User: A lone arginine stands out in a site made mostly of leucines and uncharged polar residues. It belongs to a bacterial leucine-rich repeat domain-containing protein, the target of a 94-residue minibinder.

Target sequence: MERNEAYREAEQKIEAARRSGAKELDLSVRRGGYKTPKLTALPESLGQFTQLQSLNLTNNQLTTLPEWLGQLTQLQSLNLSTN

Starting binder: GEKVRFSKLPLPSGKQKIIINGIDYEVRIRKEKIGKFVFLIFTLETKDKKSPPFYAEAVYEFDNEKEAEEFKDRTKRKADRLFNSVVRVLRRRQ

How do the two meet?

Model: All structures and binding changes here are computed, and none is confirmed by measurement. The binder's fourth strand pairs with the target's backbone from Q76 to T82, and binder E61 forms a salt bridge with that arginine, R31. The binder's helix lies against target residues including L65, E67, L69 and L80. Each trial mutates the binder's parent sequence, meaning the best design so far.

User: Binder V59, in the pairing strand, hydrogen-bonds through its backbone to target S81 and T82. Is V59I predicted to strengthen or weaken binding?

Model: It is predicted to strengthen it greatly, and V59I enters the parent sequence. I59 still bonds to both residues, while binder R81 gains a hydrogen bond to target L62 and binder R88 a salt bridge with target E67. Isoleucine suits a strand as valine does, and its extra carbon may subtly reseat the binder.

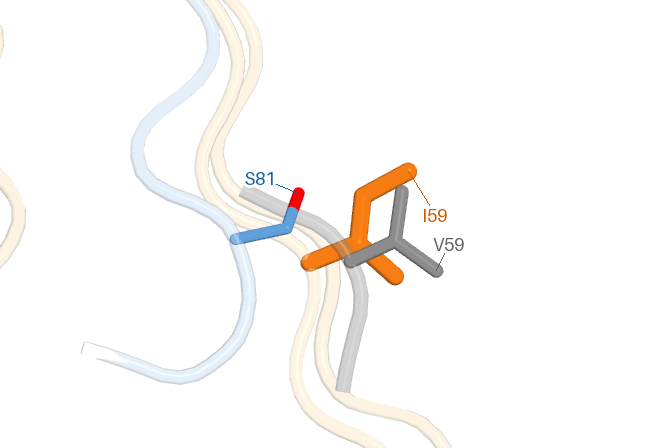
V59I beside target S81, with the old side chain gray, the new one orange and the target blue. Only one of the repeated predictions is pictured each time, with dashes for its possible hydrogen bonds; the discussion ignores those that don't recur across predictions.

User: In the binder's helix, L82 rests against target L80, and R92 against target G70. Does L82I with R92A impair binding?

Model: Yes, predicted binding is badly impaired. I82 only grazes target L80, and A92 touches target E67. Branching near the backbone may spoil the fit at 82, and alanine lacks arginine's reach and charge, but the trial cannot separate these effects.

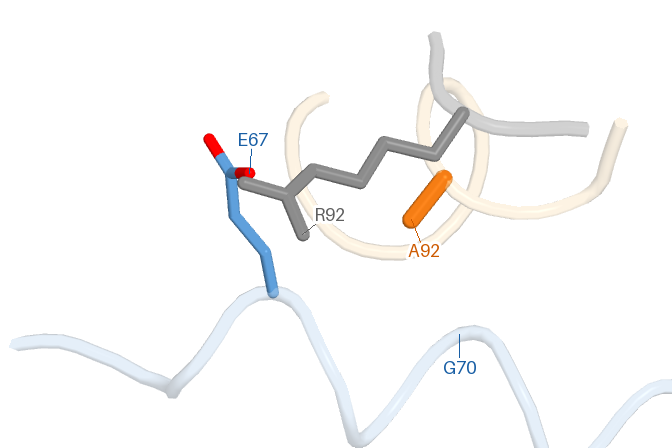
R92A near target E67 and G70, with the old binder overlaid on the new pose.

User: Binder F54 lies across target L75 through L78, while binder A56 just brushes L78. Is F54Y with A56V likely to make the binder stickier?

Model: No, likely far less sticky. The variant has no reliable modelled placement, so its contacts are unknown. An added hydroxyl or a bulkier neighbor could disturb the fit against the target's leucines.

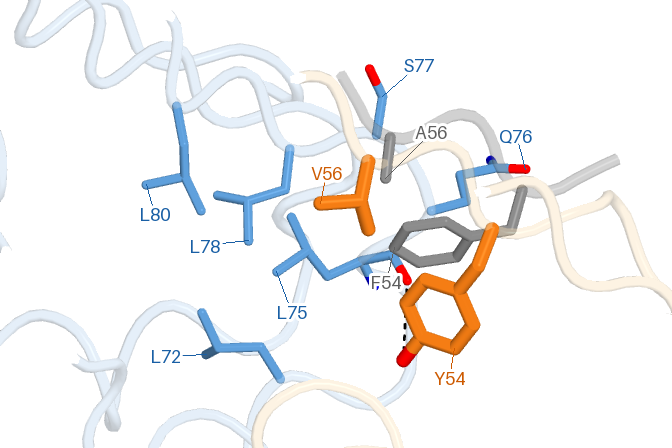
F54Y and A56V with target residues including L75, Q76 and L78.

User: Binder T46, in the third strand, makes no lasting contact with the target. Is the T46S variant a stronger or weaker binder than the parent sequence?

Model: A stronger one, by prediction, so T46S is carried forward. Serine drops a methyl group and also stays clear of the target, leaving the gain unexplained by contacts.

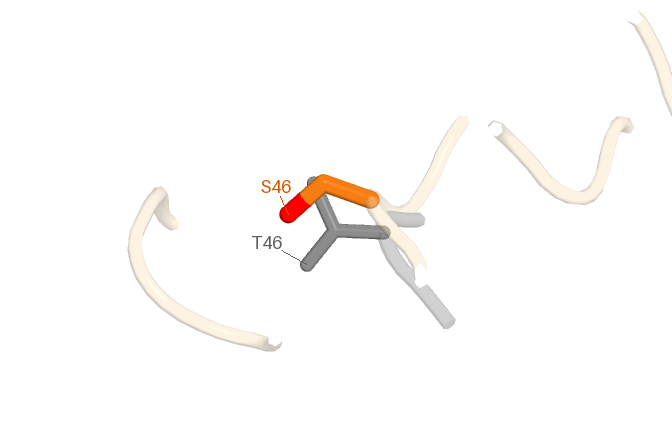
T46S, with no target residue close enough to draw.

User: Binder P52 sits in a loop against target Q76, and binder A56 skims target L78. Does P52A with A56V make the binder stick better?

Model: No, it makes predicted binding much worse. A52 still meets target Q76, and V56 only brushes target L78 and L80. Binder E57 and Y60 lose hydrogen bonds to target S81 and N83. A looser loop or a crowded strand could be responsible.

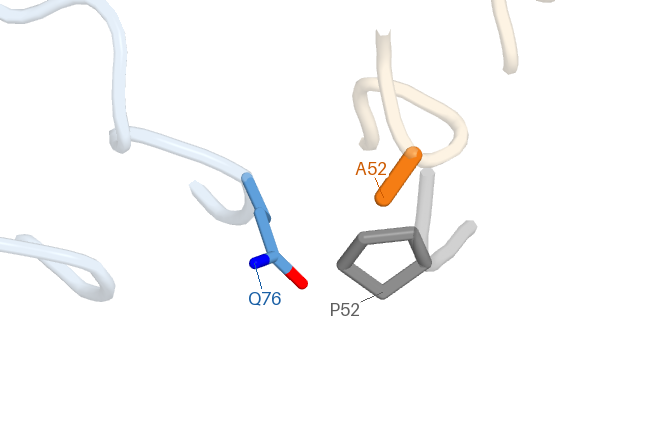
P52A beside target Q76.

User: Binder E57 pairs its backbone with target L78 and L80 and hydrogen-bonds to target N79 and S81. How does E57N fare against the parent sequence?

Model: It is predicted to fare worse. Asparagine is shorter and uncharged, yet it keeps all those interactions, so the contacts do not explain the decline.

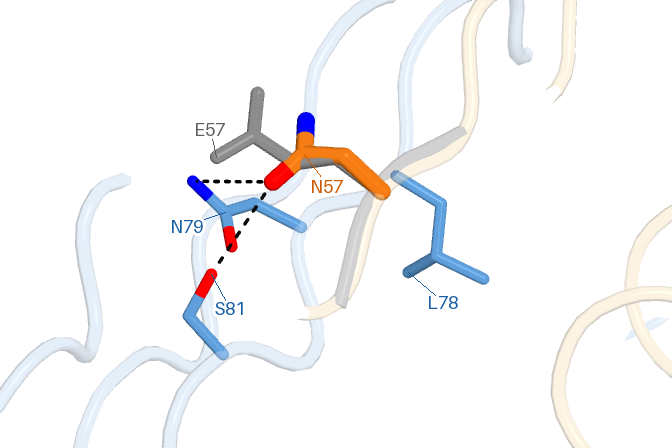
E57N with target L78, N79 and S81.

User: The next trial pairs E57L, at that same hydrogen-bonding position, with R77H, at a helix position with no regular target contact. Is binding predicted to strengthen or weaken?

Model: To weaken sharply. L57 keeps the backbone pairing and touches target N79, but its side chain cannot hydrogen-bond to N79 or S81. Binder A58 also loses contact with target L80. The strand may sit less well, though R77H could contribute too.

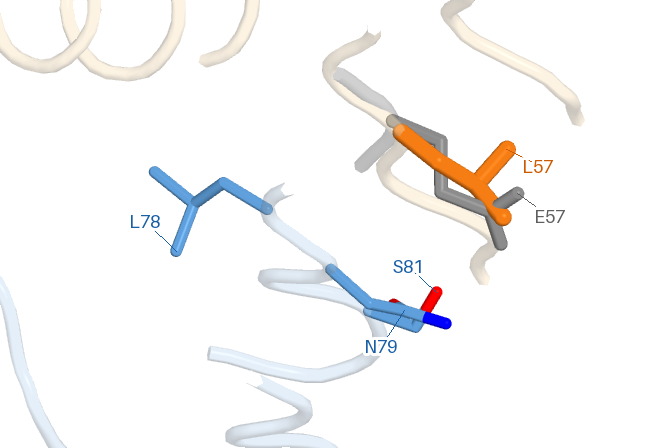
E57L with target L78, N79 and S81.

User: Near the helix's end, binder R93 hydrogen-bonds to the backbone of target T73 and L75. Does R93L impair binding?

Model: Yes, severely, in the prediction. L93 touches target G70 instead, and both bonds are gone. Arginine's long side chain donates hydrogen bonds to exposed carbonyls, which leucine's cannot do, so the helix probably loses an anchor.

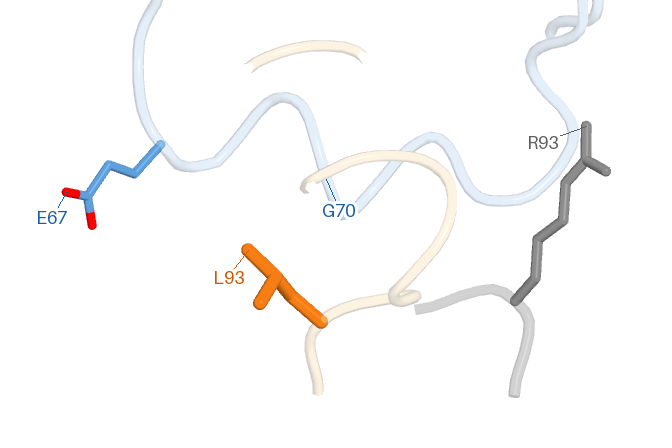
R93L near target E67 and G70, with the old binder overlaid on the new pose.

User: Binder A56 lightly meets target L78, and binder S85 skims target L65, L69 and L78. Is A56L with S85G likely to be stickier?

Model: No, likely much less sticky. L56 reaches target L80 and G85 grazes only target L65, while binder E57 and Y60 lose hydrogen bonds to target S81 and N83. Leucine may displace the strand, or glycine may destabilize the helix.

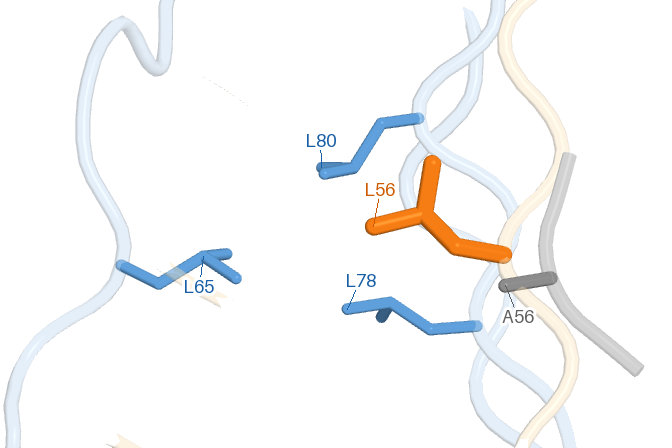
A56L with target L65, L78 and L80.

User: Binder V89, in the helix, touches target T73 and L75. Is the V89N variant stronger or weaker?

Model: Much weaker, as modelled. N89 contacts target L69 and G70 and hydrogen-bonds to the G70 backbone. That bond probably fails to repay the cost of placing a polar amide among leucines.

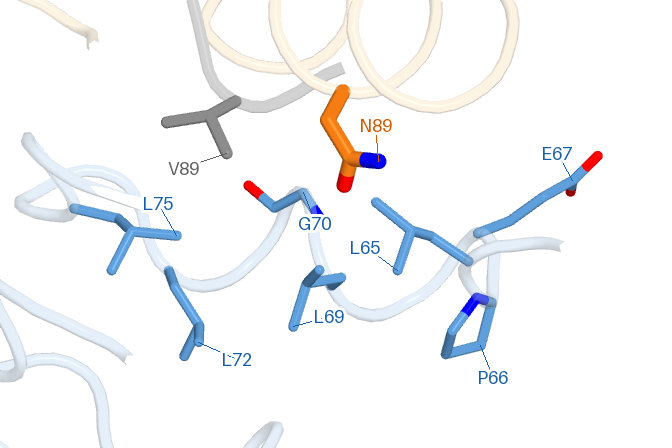
V89N with target residues including L69, G70 and L75.

User: Back to binder A56 and S85, both in light contact with target leucines. Does A56F with S85I make the binder stick better?

Model: No, predicted binding is far worse. F56 lies against target L78 and L80, and I85 against target L65, but binder Y60 and K78 lose their hydrogen bonds to target N83. Added bulk at either position may push the partners out of alignment.

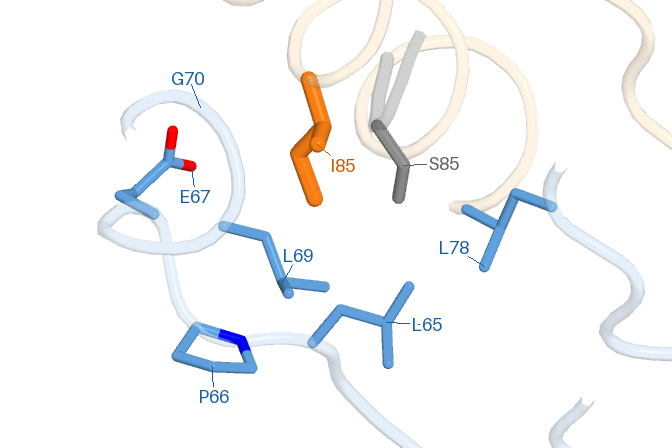
S85I with target residues including L65, L69 and L78.

User: Binder A58, in the pairing strand, sits against target L80. How does A58T fare?

Model: Far worse in the prediction, with no dependable bound arrangement. Threonine adds a branch and a hydroxyl where there may be room for little more than a methyl group.

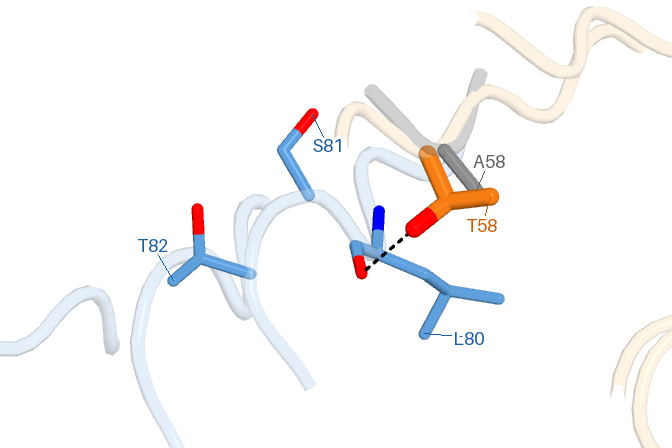
A58T with target L80, S81 and T82.

User: Binder L82 nestles against target L78 and L80. Is L82Q predicted to strengthen or weaken binding?

Model: To weaken it greatly, and the modelled complex is too uncertain to read contacts from. Glutamine is similar in size but polar, which suggests these target leucines need a well-fitting hydrophobic partner.

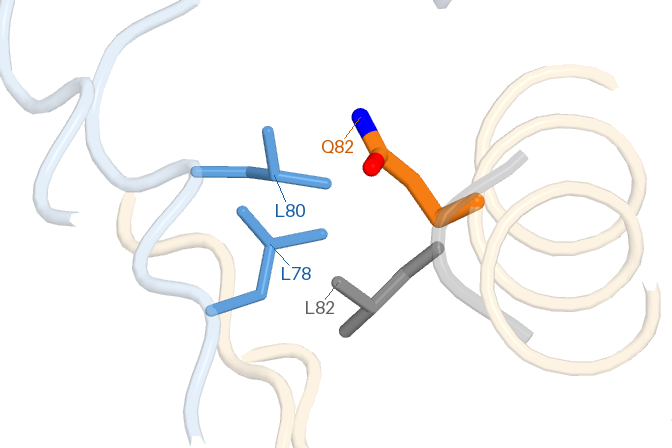
L82Q with target L78 and L80.

User: Does A58I, replacing the alanine against target L80, impair binding?

Model: Yes, predicted binding is heavily impaired. I58 still touches target L80, but the helix makes new contacts with target T63 and T64, and binder E57 loses its bond to target S81. With both threonine and isoleucine unfavorable, size or branching seems a likelier problem than polarity alone.

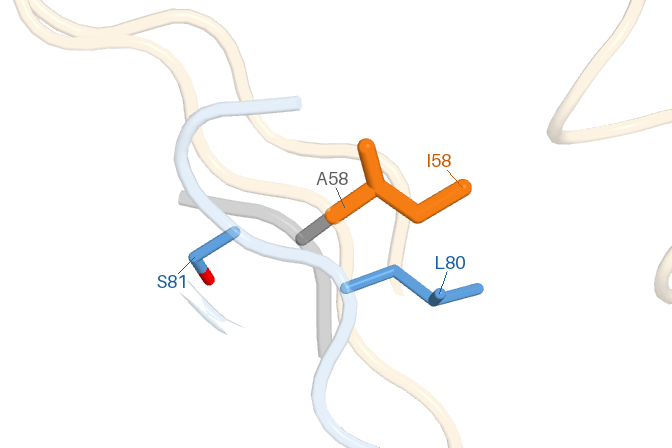
A58I with target L80 and S81.

User: Binder I18, in the first strand, and binder K47, in a loop, have no persistent target contacts. Is I18L with K47L likely to be stickier?

Model: Yes, likely much stickier, and both join the parent sequence. Neither leucine engages the target. Binder P53 replaces P52 against target Q76, binder A56 settles onto target L78, and binder E57 gives up its bond to target S81. The effect is presumably indirect, and neither mutation can be credited alone.

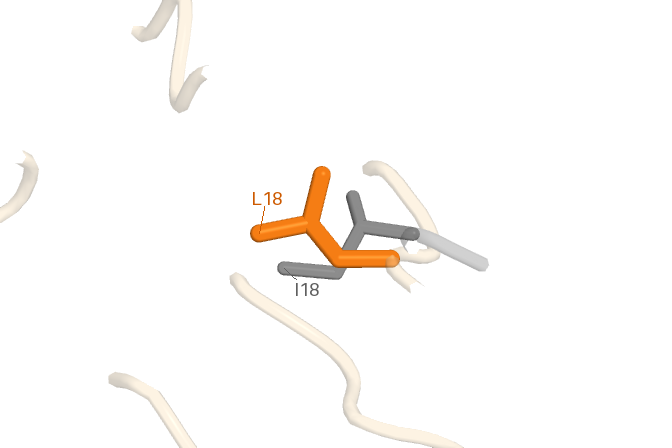
I18L, with the old binder overlaid on the new pose and no target residue close enough to draw.

User: Binder E57 now pairs with target L78 and L80 and hydrogen-bonds to target N79. Is the E57P variant stronger or weaker?

Model: Neither; it is predicted to bind about equally, and the parent sequence stays. P57 still touches target N79 and pairs with L80, but loses the hydrogen bonds to L78 and N79. Proline has no backbone NH to donate, though its rigidity may compensate. Glutamate's charge appears dispensable in this parent sequence.

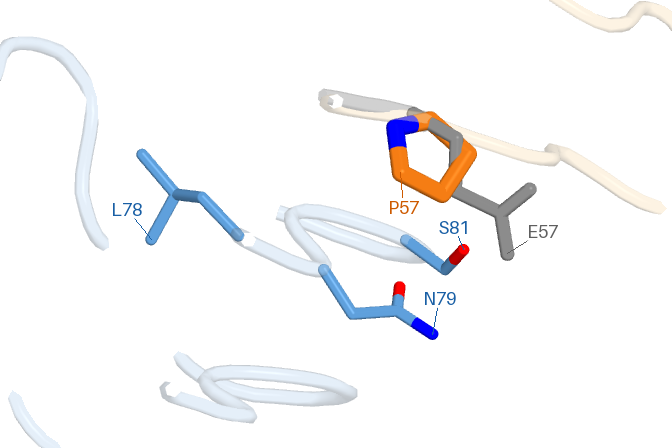
E57P with target L78, N79 and S81.

User: Binder I59 bonds through its backbone to target S81 and T82. Does I59Y make the binder stick better?

Model: No, predicted binding stays roughly where it was, so I59 remains. Y59 keeps those bonds and leans on both residues, while binder E57 loses its hold on target N79. The position seems to have room for a ring, with gains and losses perhaps cancelling.

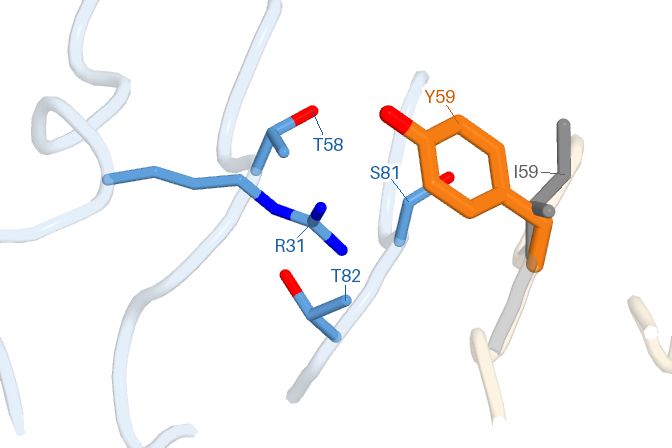
I59Y with target R31, T58, S81 and T82.

User: Binder A56 now rests on target L78. How does A56E fare?

Model: It is predicted to fare far worse, and no credible bound position emerges. Glutamate probably forces both bulk and charge against the leucine. Every variant enlarging this position does poorly, though only this one changes it alone.

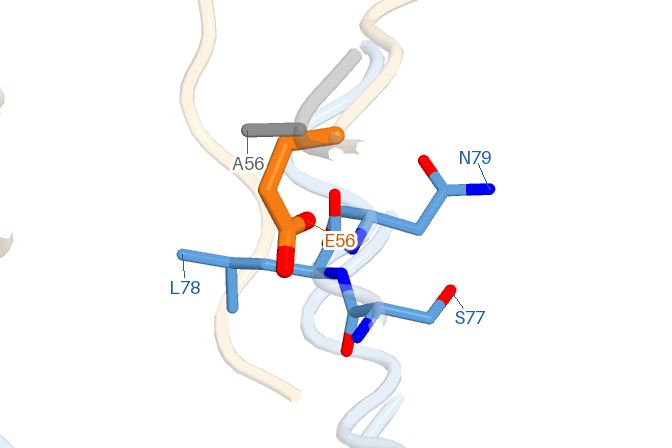
A56E near target S77, L78 and N79, with the variant overlaid on the earlier design's pose.

User: Which design is best overall, and what does this target want from a binder?

Model: The best carries I18L, T46S, K47L and V59I. It is predicted to bind far better than the starting design, with a confidently modelled interface.

Final binder: GEKVRFSKLPLPSGKQKLIINGIDYEVRIRKEKIGKFVFLIFTLESLDKKSPPFYAEAIYEFDNEKEAEEFKDRTKRKADRLFNSVVRVLRRRQ

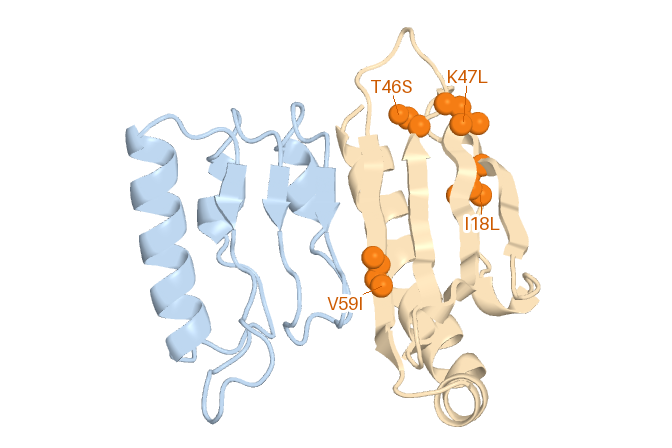
The final complex, with the target pale blue, the binder pale orange and the changed side chains as orange spheres.

The predictions favor a strand that pairs with the target's backbone from Q76 to T82, backed by a helix covering the nearby leucines. On the binder's strand, they favor alanine at 56 and 58, facing target L78 and L80, and isoleucine or tyrosine at 59. Glutamate or proline serves at 57, where asparagine does worse. Binder F54 covers target L75 and L78, although it is never mutated alone.

On the helix, they favor hydrophobic L82 and V89, and R93 to reach the backbone of target T73 and L75. Binder S85 fits beside target L65, but is only tested in paired mutations. Salt bridges from binder R88 and R92 to target E67, and from binder E61 to target R31, complete the modelled interface, with their individual value unresolved.

Positions away from the interface are also worth exploring. At the interface, the predictions argue against bulk at 56 and 58, polar amides at 82 and 89, and a hydrophobic replacement for the arginine at 93.